# Reshaping a nanobody against an antibiotic biosynthesis monooxygenase

The target is an antibiotic biosynthesis monooxygenase from Actinomycetes.

Target sequence: MNESSAYVQVATIVAKTGDEDAVGRLLSECVAPSRAEAGVLRYDLARSARDPRRFVVYEVYRDRAARDAHRDSEHVQRLIVGDVLKRAETVEIAPFVPVSELV

Starting nanobody, numbered sequentially along the chain: QVQLVESGGRLVQTGGSLRLSCAASGDAQSTDATGWFRQAPGKEREFVAAIFWRHGLKYYADSVAGRFTISRDNAKNTVALQMNSLKPEDTAIYYCAAFYVSSDGTIKLYWGQGTQVTVSS

All structures and outcomes here are computed predictions, not laboratory measurements.

## 1. What does Arg54→Ser/Leu109→Tyr do?

In the binder's CDR2 loop, Arg54 forms a salt bridge with target Asp68 but rests against the like-charged Arg64. In CDR3, Leu109 meets target Val91 through packing and a backbone hydrogen bond.

The mutant heavily underperforms the starting design in silico. No reliable binding arrangement emerges, so contacts cannot say which replacement is responsible.

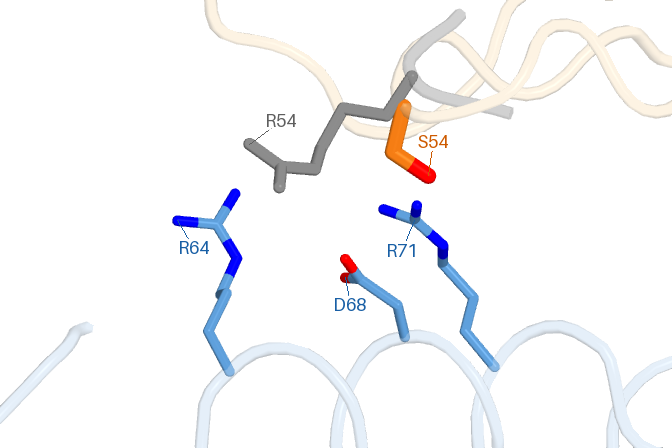
Arg54→Ser overlaid on the earlier pose, with the old side chain gray, the new one orange, and target Arg64, Asp68 and Arg71 blue. Only one of the repeated predictions is pictured each time, with dashes for its possible hydrogen bonds; the description keeps to bonds found in a majority of the models.

## 2. How does Tyr59→Gln/Phe99→Arg fare?

CDR2's Tyr59 touches target Gln77 and hydrogen-bonds to the Asp72 backbone, while CDR3's Phe99 covers target Leu85 and Val91.

This pair also greatly underperforms the start, with no dependable placement. Putting a charge against hydrophobic side chains is a plausible cause.

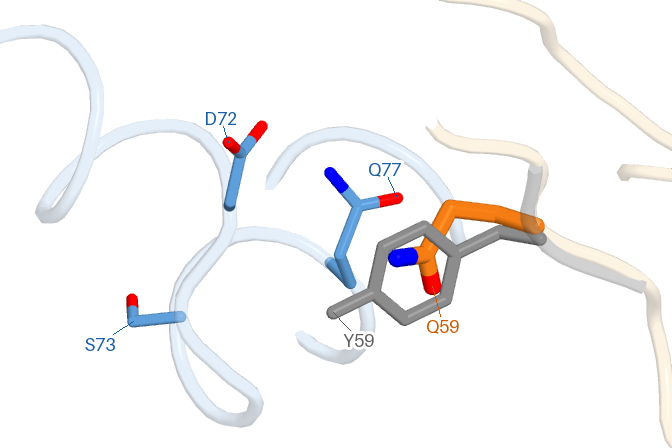
Tyr59→Gln overlaid on the earlier pose, near target Asp72, Ser73 and Gln77.

## 3. Does Ala33→Leu matter?

Ala33, in CDR1, has no consistent contact with the target.

The mutant outperforms the start in silico and becomes the current lead. Leu33 reaches target Val81, and the binder's framework Trp111 now leans on target Lys86. The longer hydrophobic side chain probably fills space that alanine leaves empty.

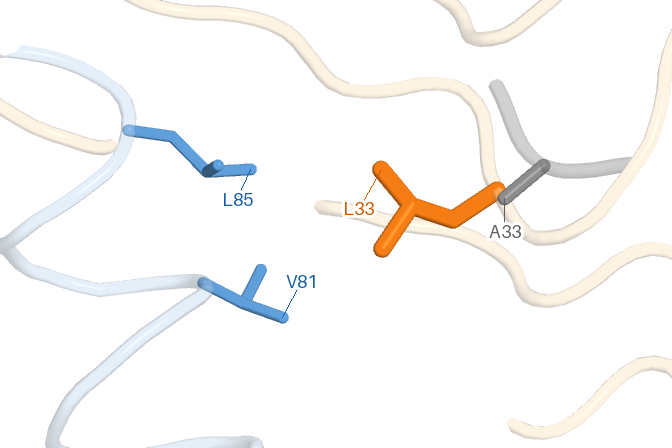
Ala33→Leu beside target Val81 and Leu85.

## 4. What about Leu33→Met/Leu109→Asp?

Leu33 sits on target Val81. Leu109 lies against target Leu85 and Val91, bonding to the latter's backbone.

The result underperforms the current lead by a wide margin and cannot be placed with confidence. Burying aspartate on a nonpolar patch may be the cost, though methionine could contribute.

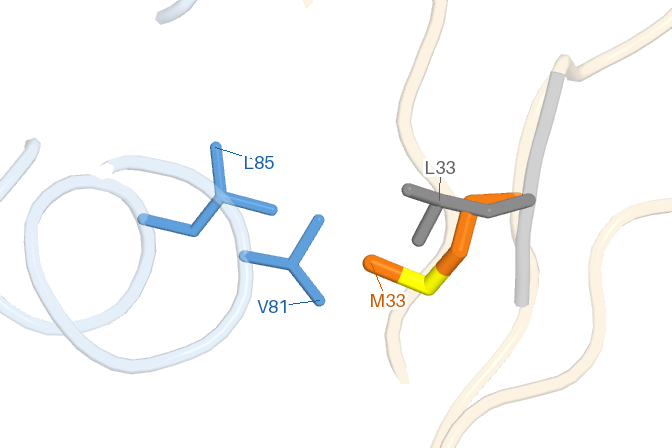
Leu33→Met overlaid on the earlier pose, near target Val81 and Leu85.

## 5. What follows from Phe52→Tyr/Arg54→Glu?

CDR2's Phe52 touches target Arg71, Gln77 and Val81. Arg54 still pairs with target Asp68, close to Arg64.

Together the replacements outperform the current lead, and both are kept. Glu54 forms salt bridges with target Arg64 and Arg71, while Tyr52 packs only against Arg71 and binder Leu57 eases off target Asp72. Turning repulsion into attraction may outweigh the lost packing, but neither replacement is tested alone.

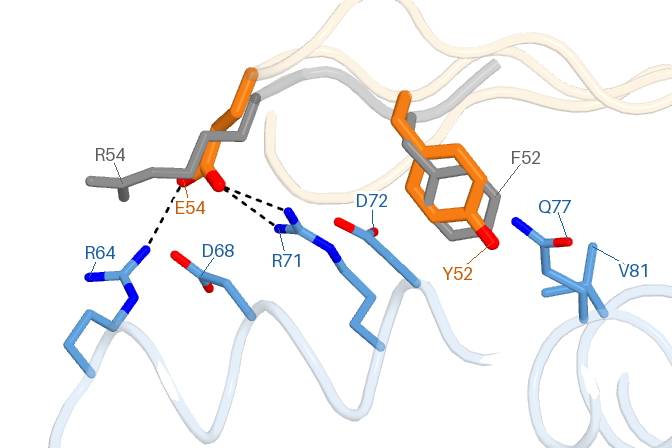
Phe52→Tyr/Arg54→Glu among target Arg64, Asp68, Arg71 and Gln77.

## 6. Does Thr106→Val make a difference?

Thr106, in CDR3, rests against target Glu92.

The mutant runs about level with the current lead and is set aside. Valine, similar in shape, keeps the contact, suggesting that threonine's hydroxyl adds little.

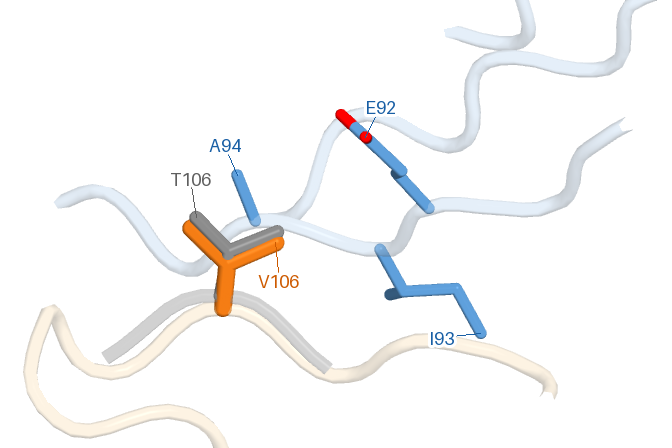
Thr106→Val beside target Glu92, Ile93 and Ala94.

## 7. How does Phe99→Leu/Lys108→Arg compare?

Within CDR3, Phe99 contacts target Leu85 and Val91, and Lys108 lies along target Glu92.

This mutant outperforms the current lead in silico and takes its place. Arg108 adds a salt bridge to Glu92, whereas Leu99 only grazes Val91. Binder Asp32 loses its bridge to target Arg67 and its packing against Arg71, and Leu109 leaves target Leu85. The new charge pair may more than repay these losses, although its share is not isolated.

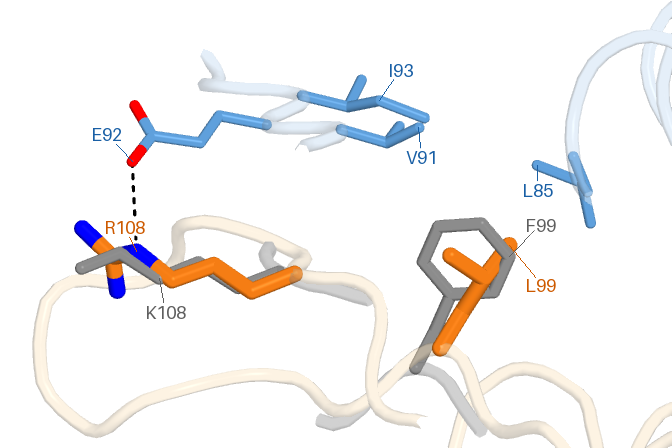
Phe99→Leu/Lys108→Arg with target Leu85, Val91 and Glu92.

## 8. What happens with His55→Tyr/Tyr59→Pro?

In CDR2, His55 hydrogen-bonds to target Asp72, and Tyr59 touches target Gln77.

The pair underperforms the current lead. Tyr55 merely brushes target Asp68, Arg71 and Asp72, while Pro59 and now binder Tyr52 contact Gln77. The lost hydrogen bond or proline's constrained backbone could be responsible.

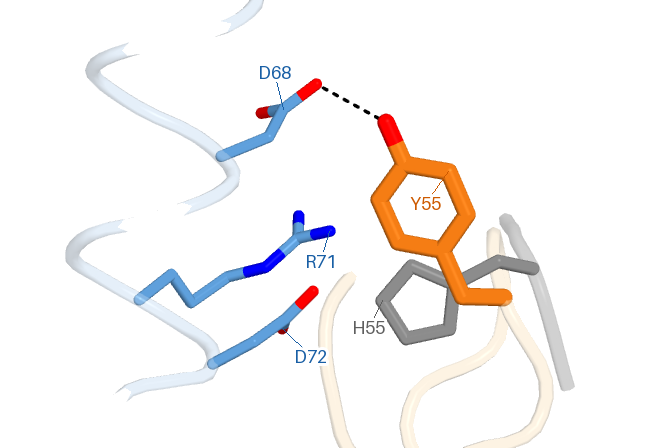
His55→Tyr near target Asp68, Arg71 and Asp72.

## 9. What does Thr106→Glu change?

Thr106 now touches target Glu92 and Ala94.

In silico, the mutant underperforms the current lead. Glu106 retains the Ala94 contact but brings a negative charge next to Glu92, making repulsion the likely explanation.

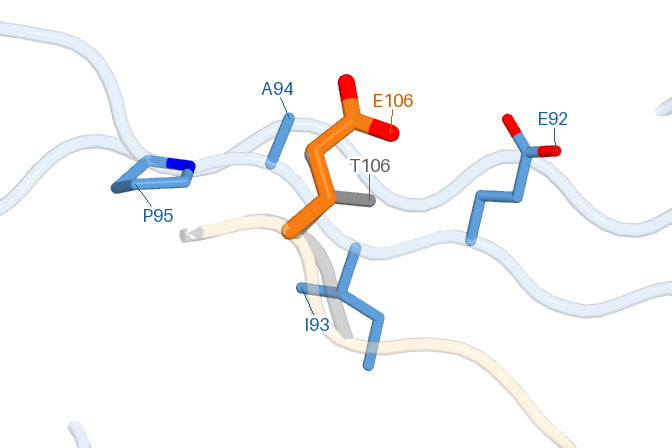
Thr106→Glu alongside target Glu92 through Pro95.

## 10. How about His55→Ser/Thr106→Ile?

His55 supplies a hydrogen bond to target Asp72, and Thr106 sits over target Glu92 and Ala94.

Performance is essentially unchanged, and the current lead stays. Ile106 preserves the packing, while Ser55 only skims target Arg71 and Asp72. Unless isoleucine compensates, the histidine's bond seems dispensable.

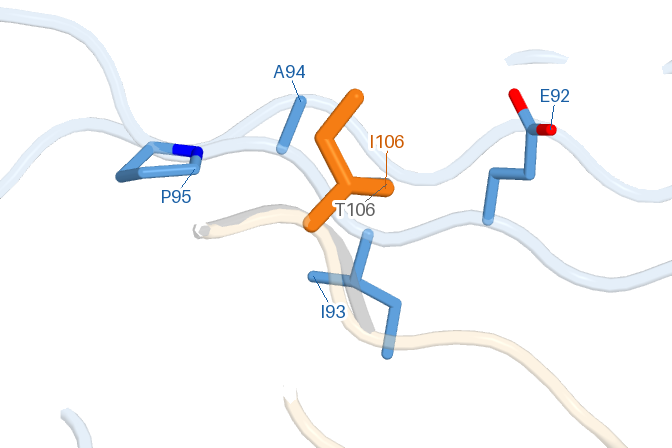
Thr106→Ile alongside target Glu92 through Pro95.

## 11. What comes of Tyr52→Asp/Ile107→Trp?

Tyr52 presses against target Arg71 and hydrogen-bonds to its backbone. CDR3's Ile107 pairs backbone to backbone with target Ile93.

The mutant sharply underperforms the current lead. Trp107 keeps the pairing and adds packing, but Asp52 loses Arg71 and sits near target Asp72, and binder Glu54 loses its Arg71 bridge. Repulsion and the missing aromatic ring are the likelier causes.

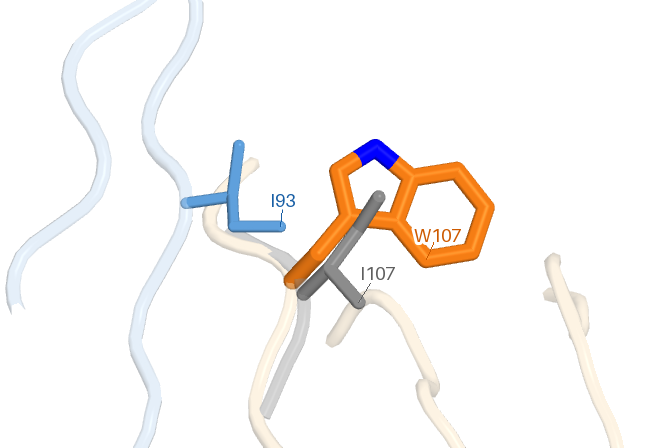
Ile107→Trp beside target Ile93.

## 12. Does Leu57→His/Ile107→Leu shift the balance?

CDR2's Leu57 hardly reaches target Asp72, and Ile107 has its backbone bond to target Ile93.

The mutant roughly ties with the current lead and is not kept. His57 hydrogen-bonds to Asp72, Leu107 adds packing against Ile93, and binder Tyr52 bonds to target Gln77. Losing the bridge from Glu54 to target Arg71 may cancel those gains.

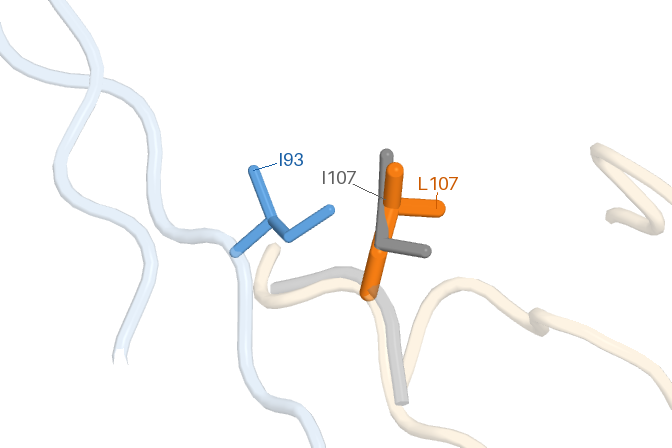
Ile107→Leu beside target Ile93.

## 13. How does Asp32→Ser/Leu99→Arg perform?

CDR1's Asp32 forms a salt bridge with target Arg71, while Leu99 lightly touches target Val91.

It underperforms the current lead severely, leaving no trustworthy pose. Removing a charge pair and again putting arginine by the hydrophobic patch could both hurt.

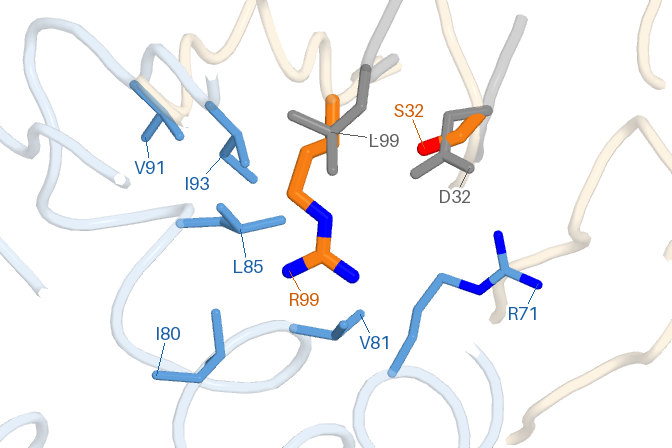
Asp32→Ser/Leu99→Arg overlaid on the earlier pose, near target Arg71, Leu85 and Val91.

## 14. What does Leu57→Lys/Thr106→Ile/Ile107→Val bring?

Leu57 grazes target Asp72, Thr106 contacts target Glu92 and Ala94, and Ile107 bonds to the target's Ile93 backbone.

The outcome is on a par with the current lead, which stays. Lys57 remains peripheral, Ile106 loses Ala94, and Val107 keeps the bond while packing against Ile93. A backbone bond can plausibly tolerate such modest side-chain changes.

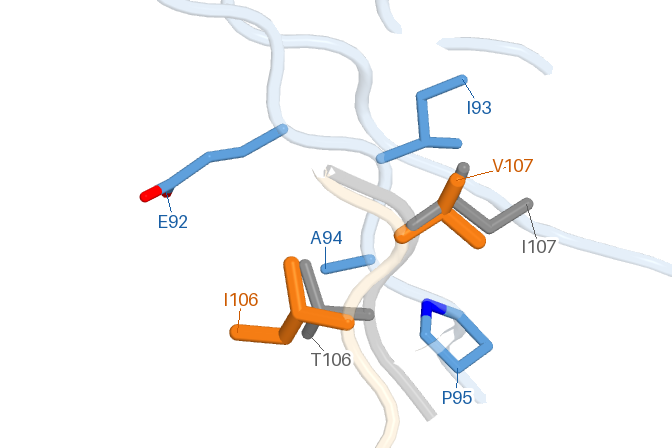
Thr106→Ile/Ile107→Val alongside target Glu92 through Pro95.

## 15. What is the effect of Tyr59→Leu/Arg108→His?

Tyr59 leans on target Gln77, and Arg108 forms a salt bridge with target Glu92.

The mutant about matches the current lead without displacing it. Leu59 touches target Val81 as well as Gln77, while His108 contacts Glu92 without the bridge. The gain and loss may offset each other.

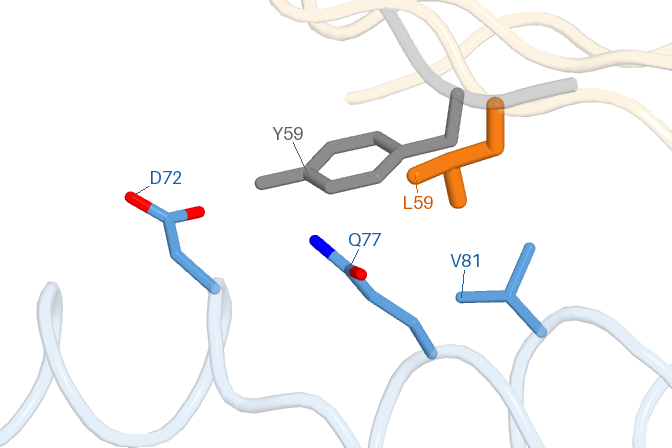
Tyr59→Leu near target Asp72, Gln77 and Val81.

## 16. How does Leu33→Val/Leu99→Asp turn out?

Leu33 rests on target Val81, and Leu99 just reaches target Val91.

In silico, this pair underperforms the current lead by a large margin. Val33 loses Val81 and only brushes target Arg71, Asp99 makes no lasting contact, and binder Trp111 leaves target Lys86. Binder Asp32 regains contacts with target Arg67 and Arg71, as does Tyr52 with target Gln77, but these apparently cannot replace hydrophobic coverage.

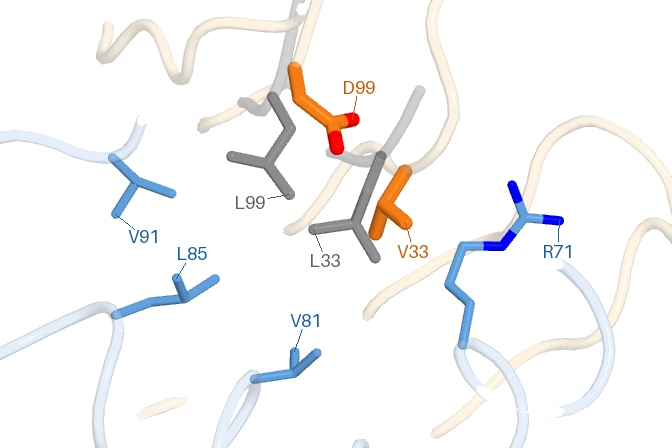
Leu33→Val/Leu99→Asp with target Arg71, Val81, Leu85 and Val91.

## 17. What does Tyr100→Val/Ser102→Asp/Thr106→Val do?

CDR3's Tyr100 and Ser102 have no persistent target contacts, while Thr106 touches target Glu92 and Ala94.

The mutant outperforms the current lead in silico, and all three replacements are kept. Val100 and Asp102 still lack steady contacts, Val106 keeps threonine's partners, and binder Leu99 now settles against target Leu85. Direct contacts explain little here. Since Thr106→Val alone is neutral in an earlier design, a change in loop shape from the other replacements is possible.

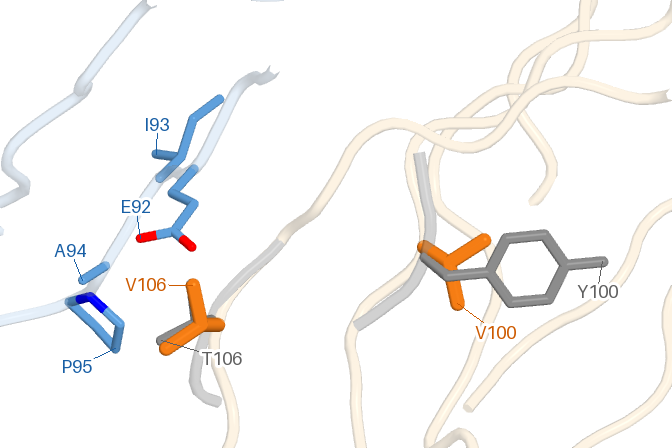
Tyr100→Val/Thr106→Val with target Glu92 through Pro95.

## What does this target want from a binder?

Mutant 17 is the best overall and far outperforms the start in silico, with a confidently predicted interface. It carries Ala33→Leu/Phe52→Tyr/Arg54→Glu/Phe99→Leu/Tyr100→Val/Ser102→Asp/Thr106→Val/Lys108→Arg.

Final sequence: QVQLVESGGRLVQTGGSLRLSCAASGDAQSTDLTGWFRQAPGKEREFVAAIYWEHGLKYYADSVAGRFTISRDNAKNTVALQMNSLKPEDTAIYYCAALVVDSDGVIRLYWGQGTQVTVSS

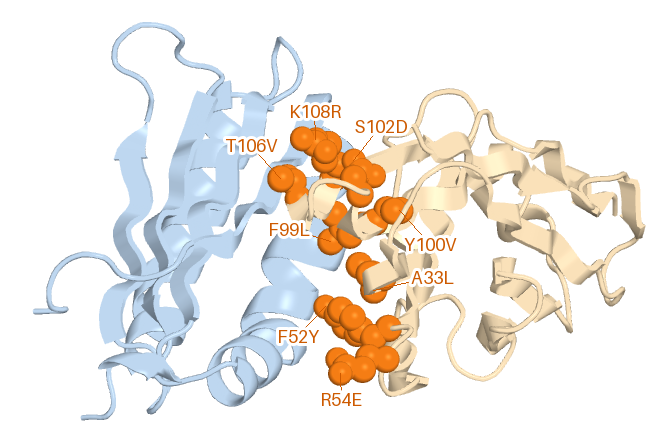
The final complex, with the target pale blue, the binder pale orange and side chains that differ from the start as orange spheres.

The predictions favor hydrophobic side chains at binder positions 33, 99 and 109, here all leucine, covering target Val81, Leu85 and Val91. Around target Arg71, they favor an aromatic residue at binder position 52 and acids at 32 and 54.

Along the target's strand, binder residues 107 and 109 supply backbone hydrogen bonds to Ile93 and Val91, while target Glu92 suits arginine at binder position 108 and an uncharged residue at 106. The unchanged framework contributes too, with Phe47 on target Val81 and Gly82, Phe37 and Trp111 on target Lys86, and Glu44 paired with target Arg87.

Binder positions 55, 57, 59 and 107 appear to tolerate some variety. The predictions argue against glutamate at 106 and, on the evidence of combined replacements, against aspartate at 52, proline at 59 and especially charged side chains at 99 or 109.